The target is a WXG100 family type VII secretion target from Fictibacillus, possibly just one domain of it: MDSGKIRAMAQAYSQAAGLVRECESRLRGTLEFNGGTWTGNRKEKFNSKYQDATKAFNSVVTEFMETSSELNKAALRCEQILHDLLEKERLQQLKLLELQKGGPR

The starting design is an 83-residue minibinder: MFNIKASAKPLIEASDITHELIKILKALNGEGSDHLLRKAIKLNKKLEKALEALKELEEVFDDDDDDFFDDYLKKFRRYFRRF

Predicted complex (target, then binder):
Amino acid sequence: MDSGKIRAMAQAYSQAAGLVRECESRLRGTLEFNGGTWTGNRKEKFNSKYQDATKAFNSVVTEFMETSSELNKAALRCEQILHDLLEKERLQQLKLLELQKGGPR
Amino acid sequence: MFNIKASAKPLIEASDITHELIKILKALNGEGSDHLLRKAIKLNKKLEKALEALKELEEVFDDDDDDFFDDYLKKFRRYFRRF
């Protein structure tokens, strides 16, 4: 798999993290909209479940962003390996050319 | 009033992206992809928990529960059981 495809996957994970953050933002709006109209046990149940959801969303966002970072690092390593191989090939061809021109002298 | 199902739409989109990435990683079936596949499966489990949390939150609002969240929870379970 080439580094371009790896970077595209990293972008997909980063985009997914943004979508999860948007979901959390919409839910916060629900709490803020309804907090003045709910009382007692129903409000307490909602707040408890909202805290559980927020924790799950933060865990998902963290994992998406960490995976995206790992993919970008893997792509960079693949690009560096290719660059190093091409540089070794270039130096070897220069060495062969020098030998053809008159050898080590 | 906000509809909890409408608030869940971005999470569903994130889960669709994750499921497509799992398909790609399974198709690669290679050495470098096993670590990434395990992370994608872990992410899918975390998304399932987030969706379950949304279902529980909706149940605080309303006893009437349709197949909306259940259909997506089946999707998460299918990816694990057929892996």

The site is a long, mostly helical face of the target. Hydrophobic residues such as Met9, Leu27, Phe46, Phe57 and Phe64 run along it, among charged ones such as Arg26, Lys49, Glu63 and Glu70. The binder lays two helices against this face.

Every structure and binding effect here is predicted by computation, not measured. Each trial is compared with the baseline, the best design up to that point. Mutated residues are always the binder's, and the partners they touch are the target's.

Trial 1 is p.Met1Ala + p.Lys39Arg + p.Leu47Phe. Met1 grazes Asn34, Lys39 forms salt bridges with Glu63 and Glu70, and Leu47 rests on Val60 and Phe64. Predicted binding is about unchanged, and the baseline stays. Arg39 trades Glu70 for Glu66, Phe47 also reaches Val20, and Ala1 has no steady partner. Keeping the charge at 39 and the hydrophobic bulk at 47 probably preserves what is there.

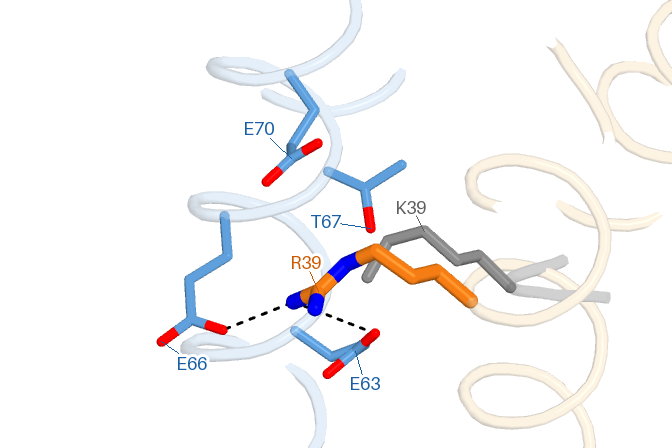
p.Lys39Arg beside Glu63, Glu66 and Glu70, with the old side chain gray, the new one orange and target residues blue. Each close-up shows one of several predicted models, with close polar atoms joined by dashes; the description keeps to bonds found in a majority of the models.

Trial 2 is p.Phe61Lys. Phe61, in the loop after the second helix, lies against Trp38 and Phe46, and its backbone hydrogen-bonds to Arg42. The mutant comes out far ahead in the prediction and becomes the baseline. Lys61 keeps Trp38 and the hydrogen bond, while the binder's Phe2 picks up Phe46. Lysine may suit a partly exposed loop better, though the contacts hardly explain so large a gain.

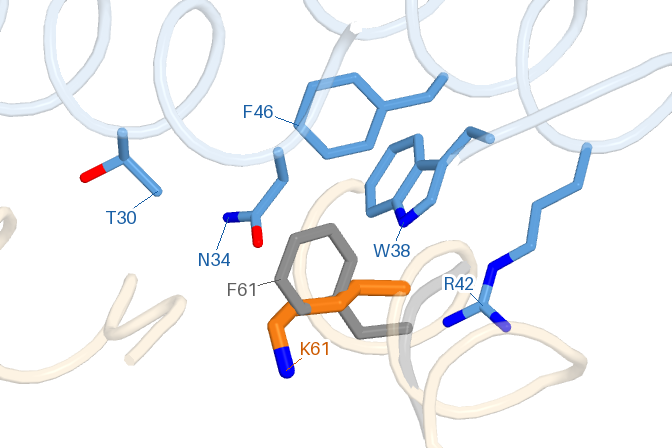
p.Phe61Lys near Trp38, Arg42 and Phe46.

Trial 3 is p.Ser7Ala + p.Leu43Ile + p.Val60Ile. Ser7 touches Arg26; Leu43 meets Tyr13, Glu63 and Phe64; Val60 meets Lys45 and Phe46. This design is predicted to bind more tightly, and all three mutations carry forward. Ala7 adds Leu27, Ile60 adds Lys49, and Ile43 keeps the same partners. Extra nonpolar contact may help, but no single mutation can be credited.

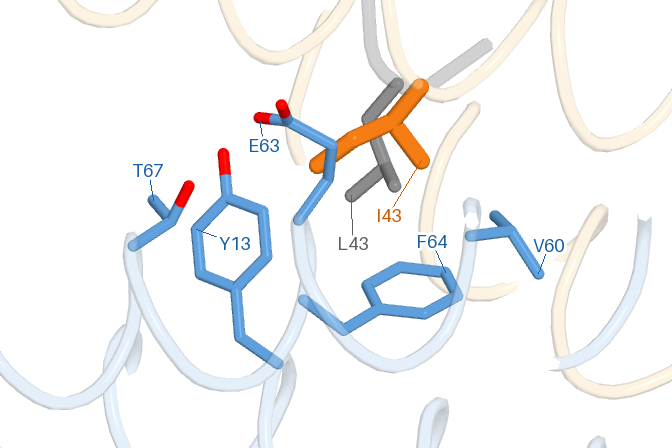
p.Leu43Ile among Tyr13, Glu63 and Phe64.

Trial 4 is p.Leu21Met + p.Leu28Phe + p.Leu57Asn. Leu21 covers Met9, Ala12 and Tyr13, Leu28 touches the target's Met1, and Leu57 sits among Leu27, Phe46, Lys49 and Tyr50. The result scores far below the baseline. No reliable complex emerges, so new contacts cannot be read. A short polar asparagine in that largely hydrophobic pocket is a plausible culprit.

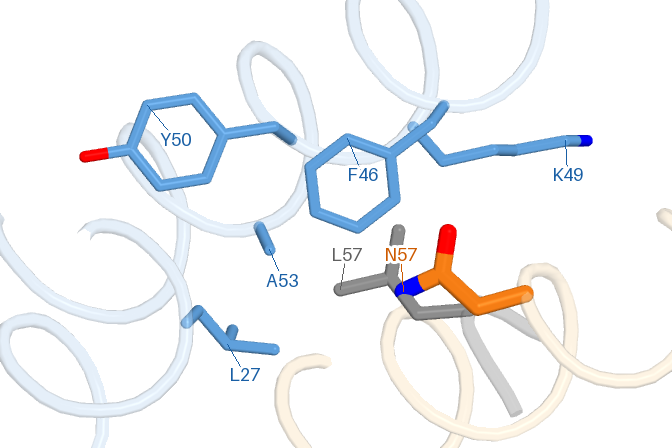
p.Leu57Asn with Leu27, Phe46, Lys49 and Tyr50.

Trial 5 is p.Leu54Val + p.Leu57Gln + p.Ile60Glu. Leu54 contacts Leu27 and Phe57, Leu57 fills its pocket, and Ile60 lies along Lys45, Phe46 and Lys49. In the prediction, the design falls far behind. Its placement on the target is uncertain. Shrinking one hydrophobic side chain and making two others polar probably strips the cover from Leu27 and Phe46.

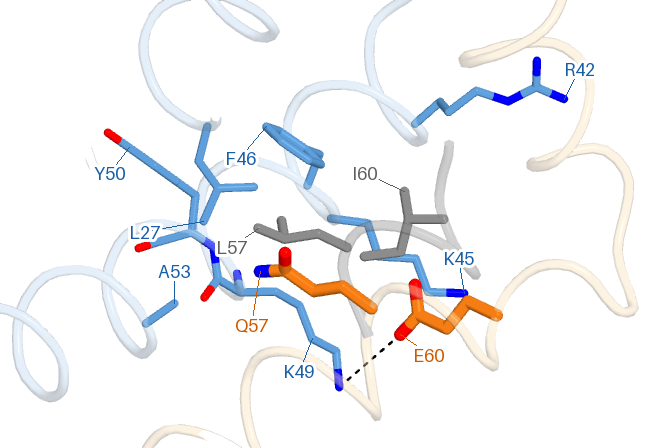
p.Leu57Gln + p.Ile60Glu near Leu27, Lys45, Phe46 and Lys49.

Trial 6 is p.Pro10Gly + p.Leu47Ile + p.Glu56Asp. Pro10 nestles against Leu19, Glu22, Cys23 and Arg26, Leu47 against Val60 and Phe64, and Glu56 pairs with Lys49. Predicted binding is much weaker. The binder shifts: Gly10 only brushes Ala16 and Leu19, Ile47 loses Val60, and the binder's Ala6 loses its backbone hydrogen bond to Arg26. Asp56 keeps the salt bridge, so lost packing at 10 or 47 seems the likelier cause.

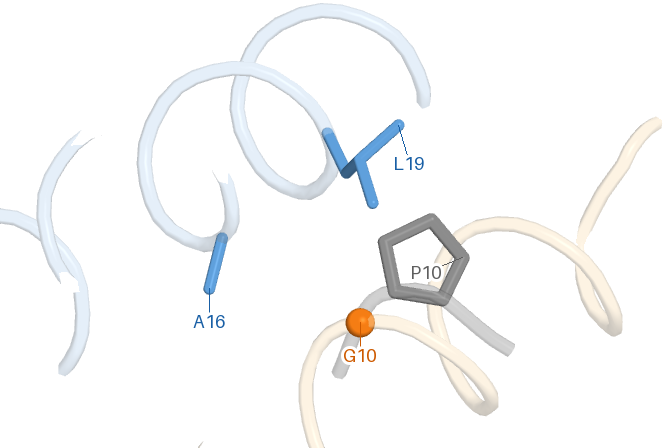
p.Pro10Gly near Ala16 and Leu19, with the old binder superimposed on the new pose.

Trial 7 is p.Leu21Ile + p.Leu57Met + p.Ile60Phe. Leu21 touches Met9, Ala12 and Tyr13; Leu57 touches Leu27, Phe46, Lys49 and Tyr50; Ile60 touches Lys45, Phe46 and Lys49. The combination scores above the baseline and replaces it. Ile21 gives up Ala12, while Met57 keeps all of leucine's partners. Phe60 exchanges Lys49 for Arg42, adding a backbone hydrogen bond there. Its ring may fit well beside Phe46, though the gain belongs to the set.

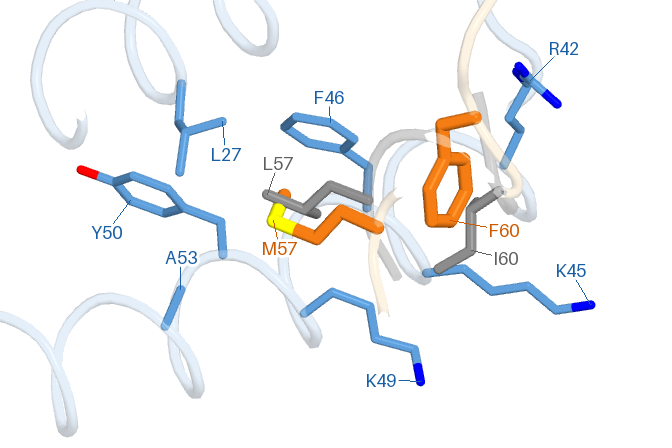
p.Leu57Met + p.Ile60Phe with Leu27, Arg42, Lys45, Phe46 and Tyr50.

Trial 8 is p.Ala50Leu, where the small Ala50 faces Phe57. This mutant is predicted to bind more weakly. Leu50 reaches Ala56 and Val60 as well, but the binder's Lys39 and Lys42 lose contacts with Glu63. The helices probably approach too closely here for a larger side chain, so more contact need not mean a better fit.

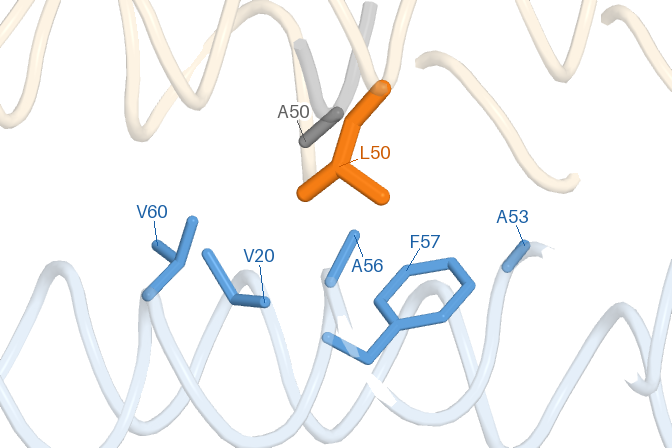
p.Ala50Leu facing Ala56, Phe57 and Val60.

Trial 9 is p.Phe2Asn + p.Ile21Val + p.Met57Ile. Phe2 touches Leu27, Thr30 and Phe46, Ile21 touches Met9 and Tyr13, and Met57 occupies the pocket beside Tyr50. The design comes out behind in the prediction. Val21 holds its partners, but Asn2 has no lasting contact and Ile57 retains only Lys49. Uncovering Leu27 and Phe46 likely costs it; isoleucine, though hydrophobic, may be the wrong shape at 57.

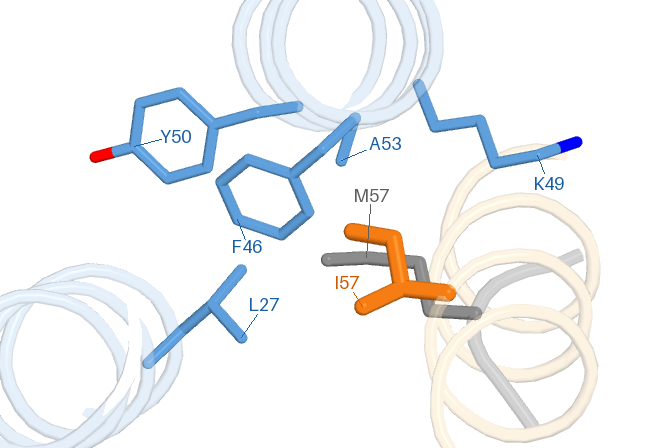
p.Met57Ile with Leu27, Phe46, Lys49 and Tyr50.

Trial 10 is p.Glu13Ile + p.Ile21Met + p.Glu59Ile. Glu13 leans on Leu19, Ile21 on Met9 and Tyr13, and Glu59 skims Arg42 and Lys49. The prediction is essentially a tie, so the baseline remains. Ile13 keeps Leu19, Met21 regains Ala12, and Ile59 finds no regular partner. These positions seem tolerant, making methionine at 21 an unlikely cause of the drop in trial 4.

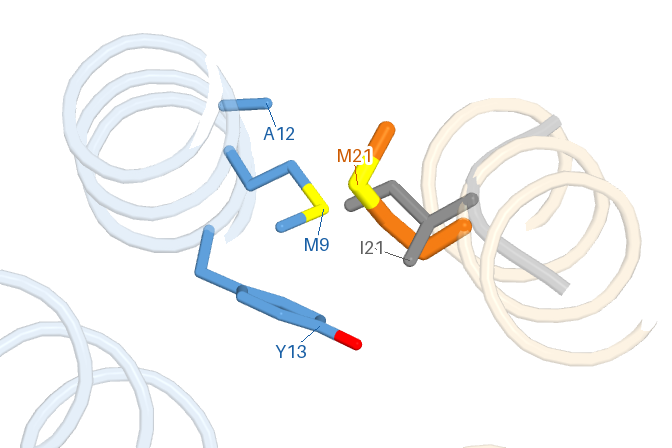
p.Ile21Met against Met9, Ala12 and Tyr13.

Trial 11 is p.Glu13Ala + p.Ala14Ile + p.Leu47Ala. Glu13 touches Leu19, Ala14 sits against Ala16 and Leu19, and Leu47 covers Val60 and Phe64. The variant scores far below the baseline. No dependable binding arrangement is found. Isoleucine may crowd the close approach at 14, while alanine may leave a cavity at 47.

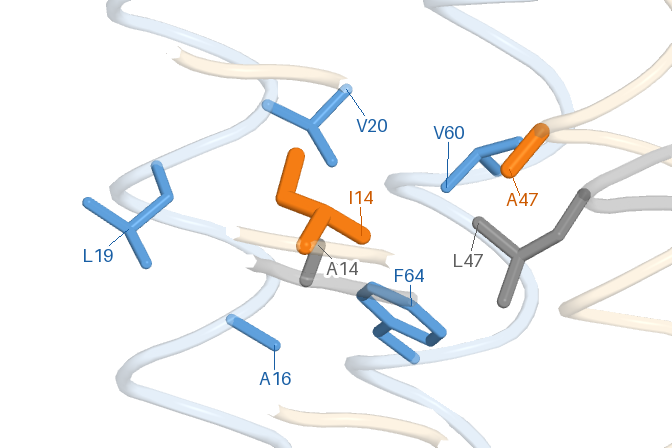
p.Ala14Ile + p.Leu47Ala near Ala16, Leu19, Val60 and Phe64.

Trial 12 is p.Phe2Gln + p.Ala6Glu + p.Met57Gln. Phe2 and Met57 both contact Leu27 and Phe46, and the backbone of Ala6 hydrogen-bonds to Arg26. Much weaker binding is predicted. Glu6 preserves that bond, but Gln2 merely grazes Thr30, and Gln57 keeps only Lys49, hydrogen-bonding to its backbone. The new bond apparently cannot repay the lost hydrophobic contact.

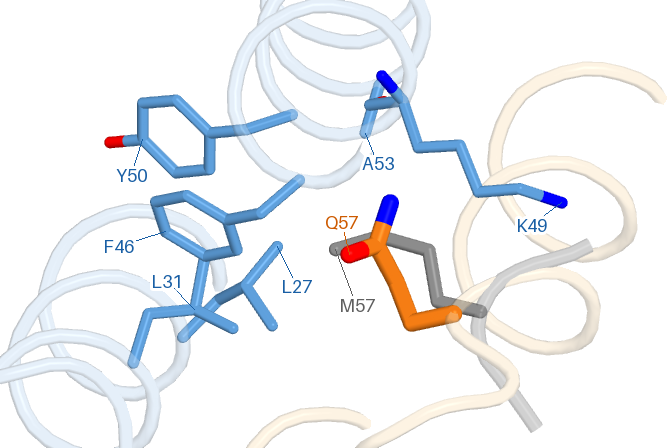
p.Met57Gln with Leu27, Phe46, Lys49 and Tyr50.

Trial 13 is p.Glu13Lys + p.Leu25Ala + p.Ile43Thr. Glu13 meets Leu19, Leu25 meets Met9, and Ile43 lies among Tyr13, Glu63, Phe64 and Thr67. The prediction puts this design behind. Lys13 keeps Leu19, Ala25 scarcely reaches Met9, and Thr43 hydrogen-bonds to Tyr13 but loses Thr67. Reduced nonpolar bulk at 25 and 43 is a reasonable explanation.

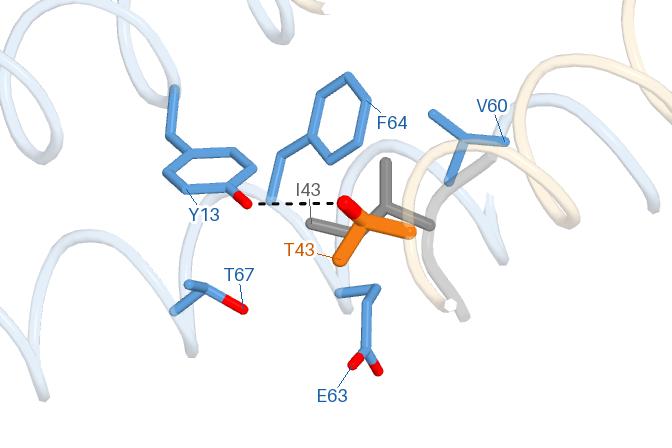
p.Ile43Thr among Tyr13, Glu63, Phe64 and Thr67.

Trial 14 is p.Lys39Tyr. Lys39 forms salt bridges with Glu63 and Glu70 and touches Thr67. The mutant scores level with the baseline and is not carried forward. Tyr39 lies against Thr67 and Glu70 without the salt bridges. Those exposed charge pairs may contribute little, or the ring may compensate for them.

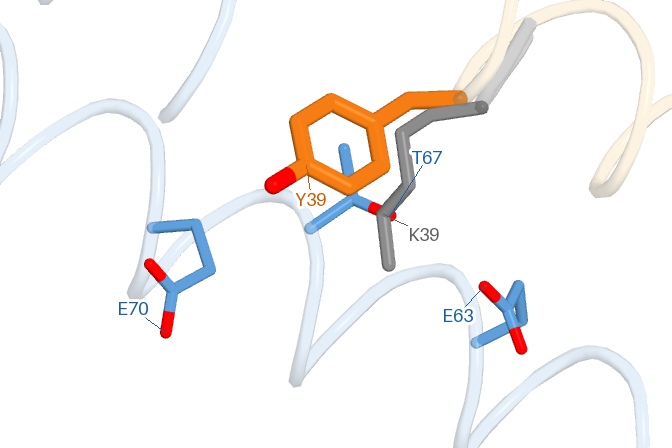
p.Lys39Tyr beside Glu63, Thr67 and Glu70.

Trial 15 is p.Leu28Ile + p.Leu54Gln + p.Phe60Tyr. Leu28 touches the target's Met1, Leu54 touches Leu27, and Phe60 engages Arg42, Lys45 and Phe46. This combination comes out far behind in the prediction. Ile28 and Gln54 keep their partners, but Tyr60 makes no stable contact, and the binder's Phe2 loses Leu27 and Phe46. Either the added hydroxyl or a polar glutamine beside Leu27 could unsettle this end of the interface.

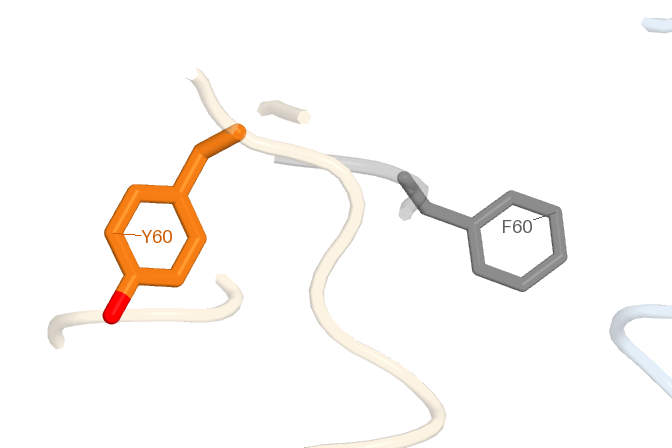
p.Phe60Tyr, with the old binder superimposed on the new pose and no target residue near enough to draw.

Trial 16 is p.Ala6Glu + p.Ala50Thr + p.Ala53Met. Ala6 bonds to Arg26 through its backbone, Ala50 faces Phe57, and Ala53 faces the target's own Ala53. Binding is predicted to weaken. Glu6 keeps the bond, and Thr50 and Met53 both extend to Ala56. As in trial 8, added bulk probably crowds closely set helices.

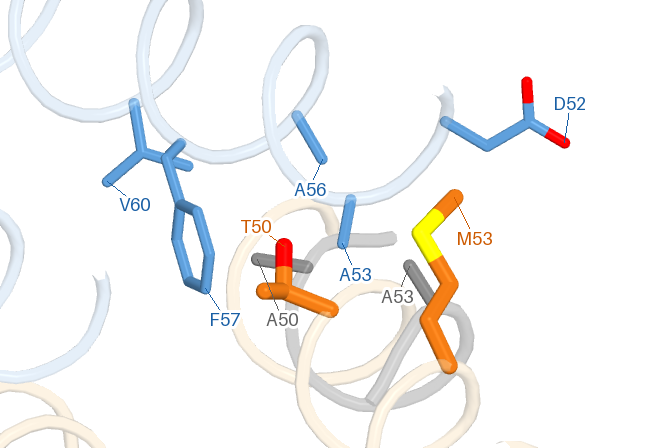
p.Ala50Thr + p.Ala53Met facing the target's Ala53, Ala56 and Phe57.

The best design overall comes from trial 7 and carries p.Ser7Ala + p.Leu21Ile + p.Leu43Ile + p.Leu57Met + p.Val60Phe + p.Phe61Lys. It scores far above the start, with a confidently predicted interface.

Its sequence is: MFNIKAAAKPLIEASDITHEIIKILKALNGEGSDHLLRKAIKINKKLEKALEALKEMEEFKDDDDDDFFDDYLKKFRRYFRRF

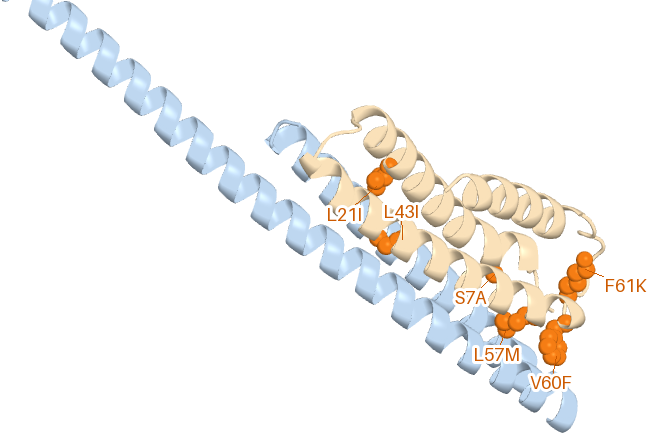
The whole final complex, with the target pale blue, the binder pale orange and side chains that differ from the start as orange spheres.

So what does this target want? The predictions favor hydrophobic cover around its Leu27 and Phe46, supplied by the binder's Phe2, Leu54, methionine or leucine at 57, and Phe60, with lysine rather than phenylalanine at 61. Along the rest of the face, they favor keeping Pro10 against Leu19 and Arg26, isoleucine or leucine at 43 and leucine or phenylalanine at 47 over Phe64, and sizeable nonpolar side chains at 21 and 25 over Met9. Alanine is favored where the helices come close, most clearly at binder position 50 and probably at 14 and 53. Position 39 accepts lysine, arginine or tyrosine.

The changes to avoid, judging mostly from mutations made in groups, are polar residues at binder positions 2, 54 and 57, isoleucine at 57, glutamate or tyrosine at 60, glycine at 10, alanine or isoleucine at 47, and extra bulk in place of those closely fitted alanines.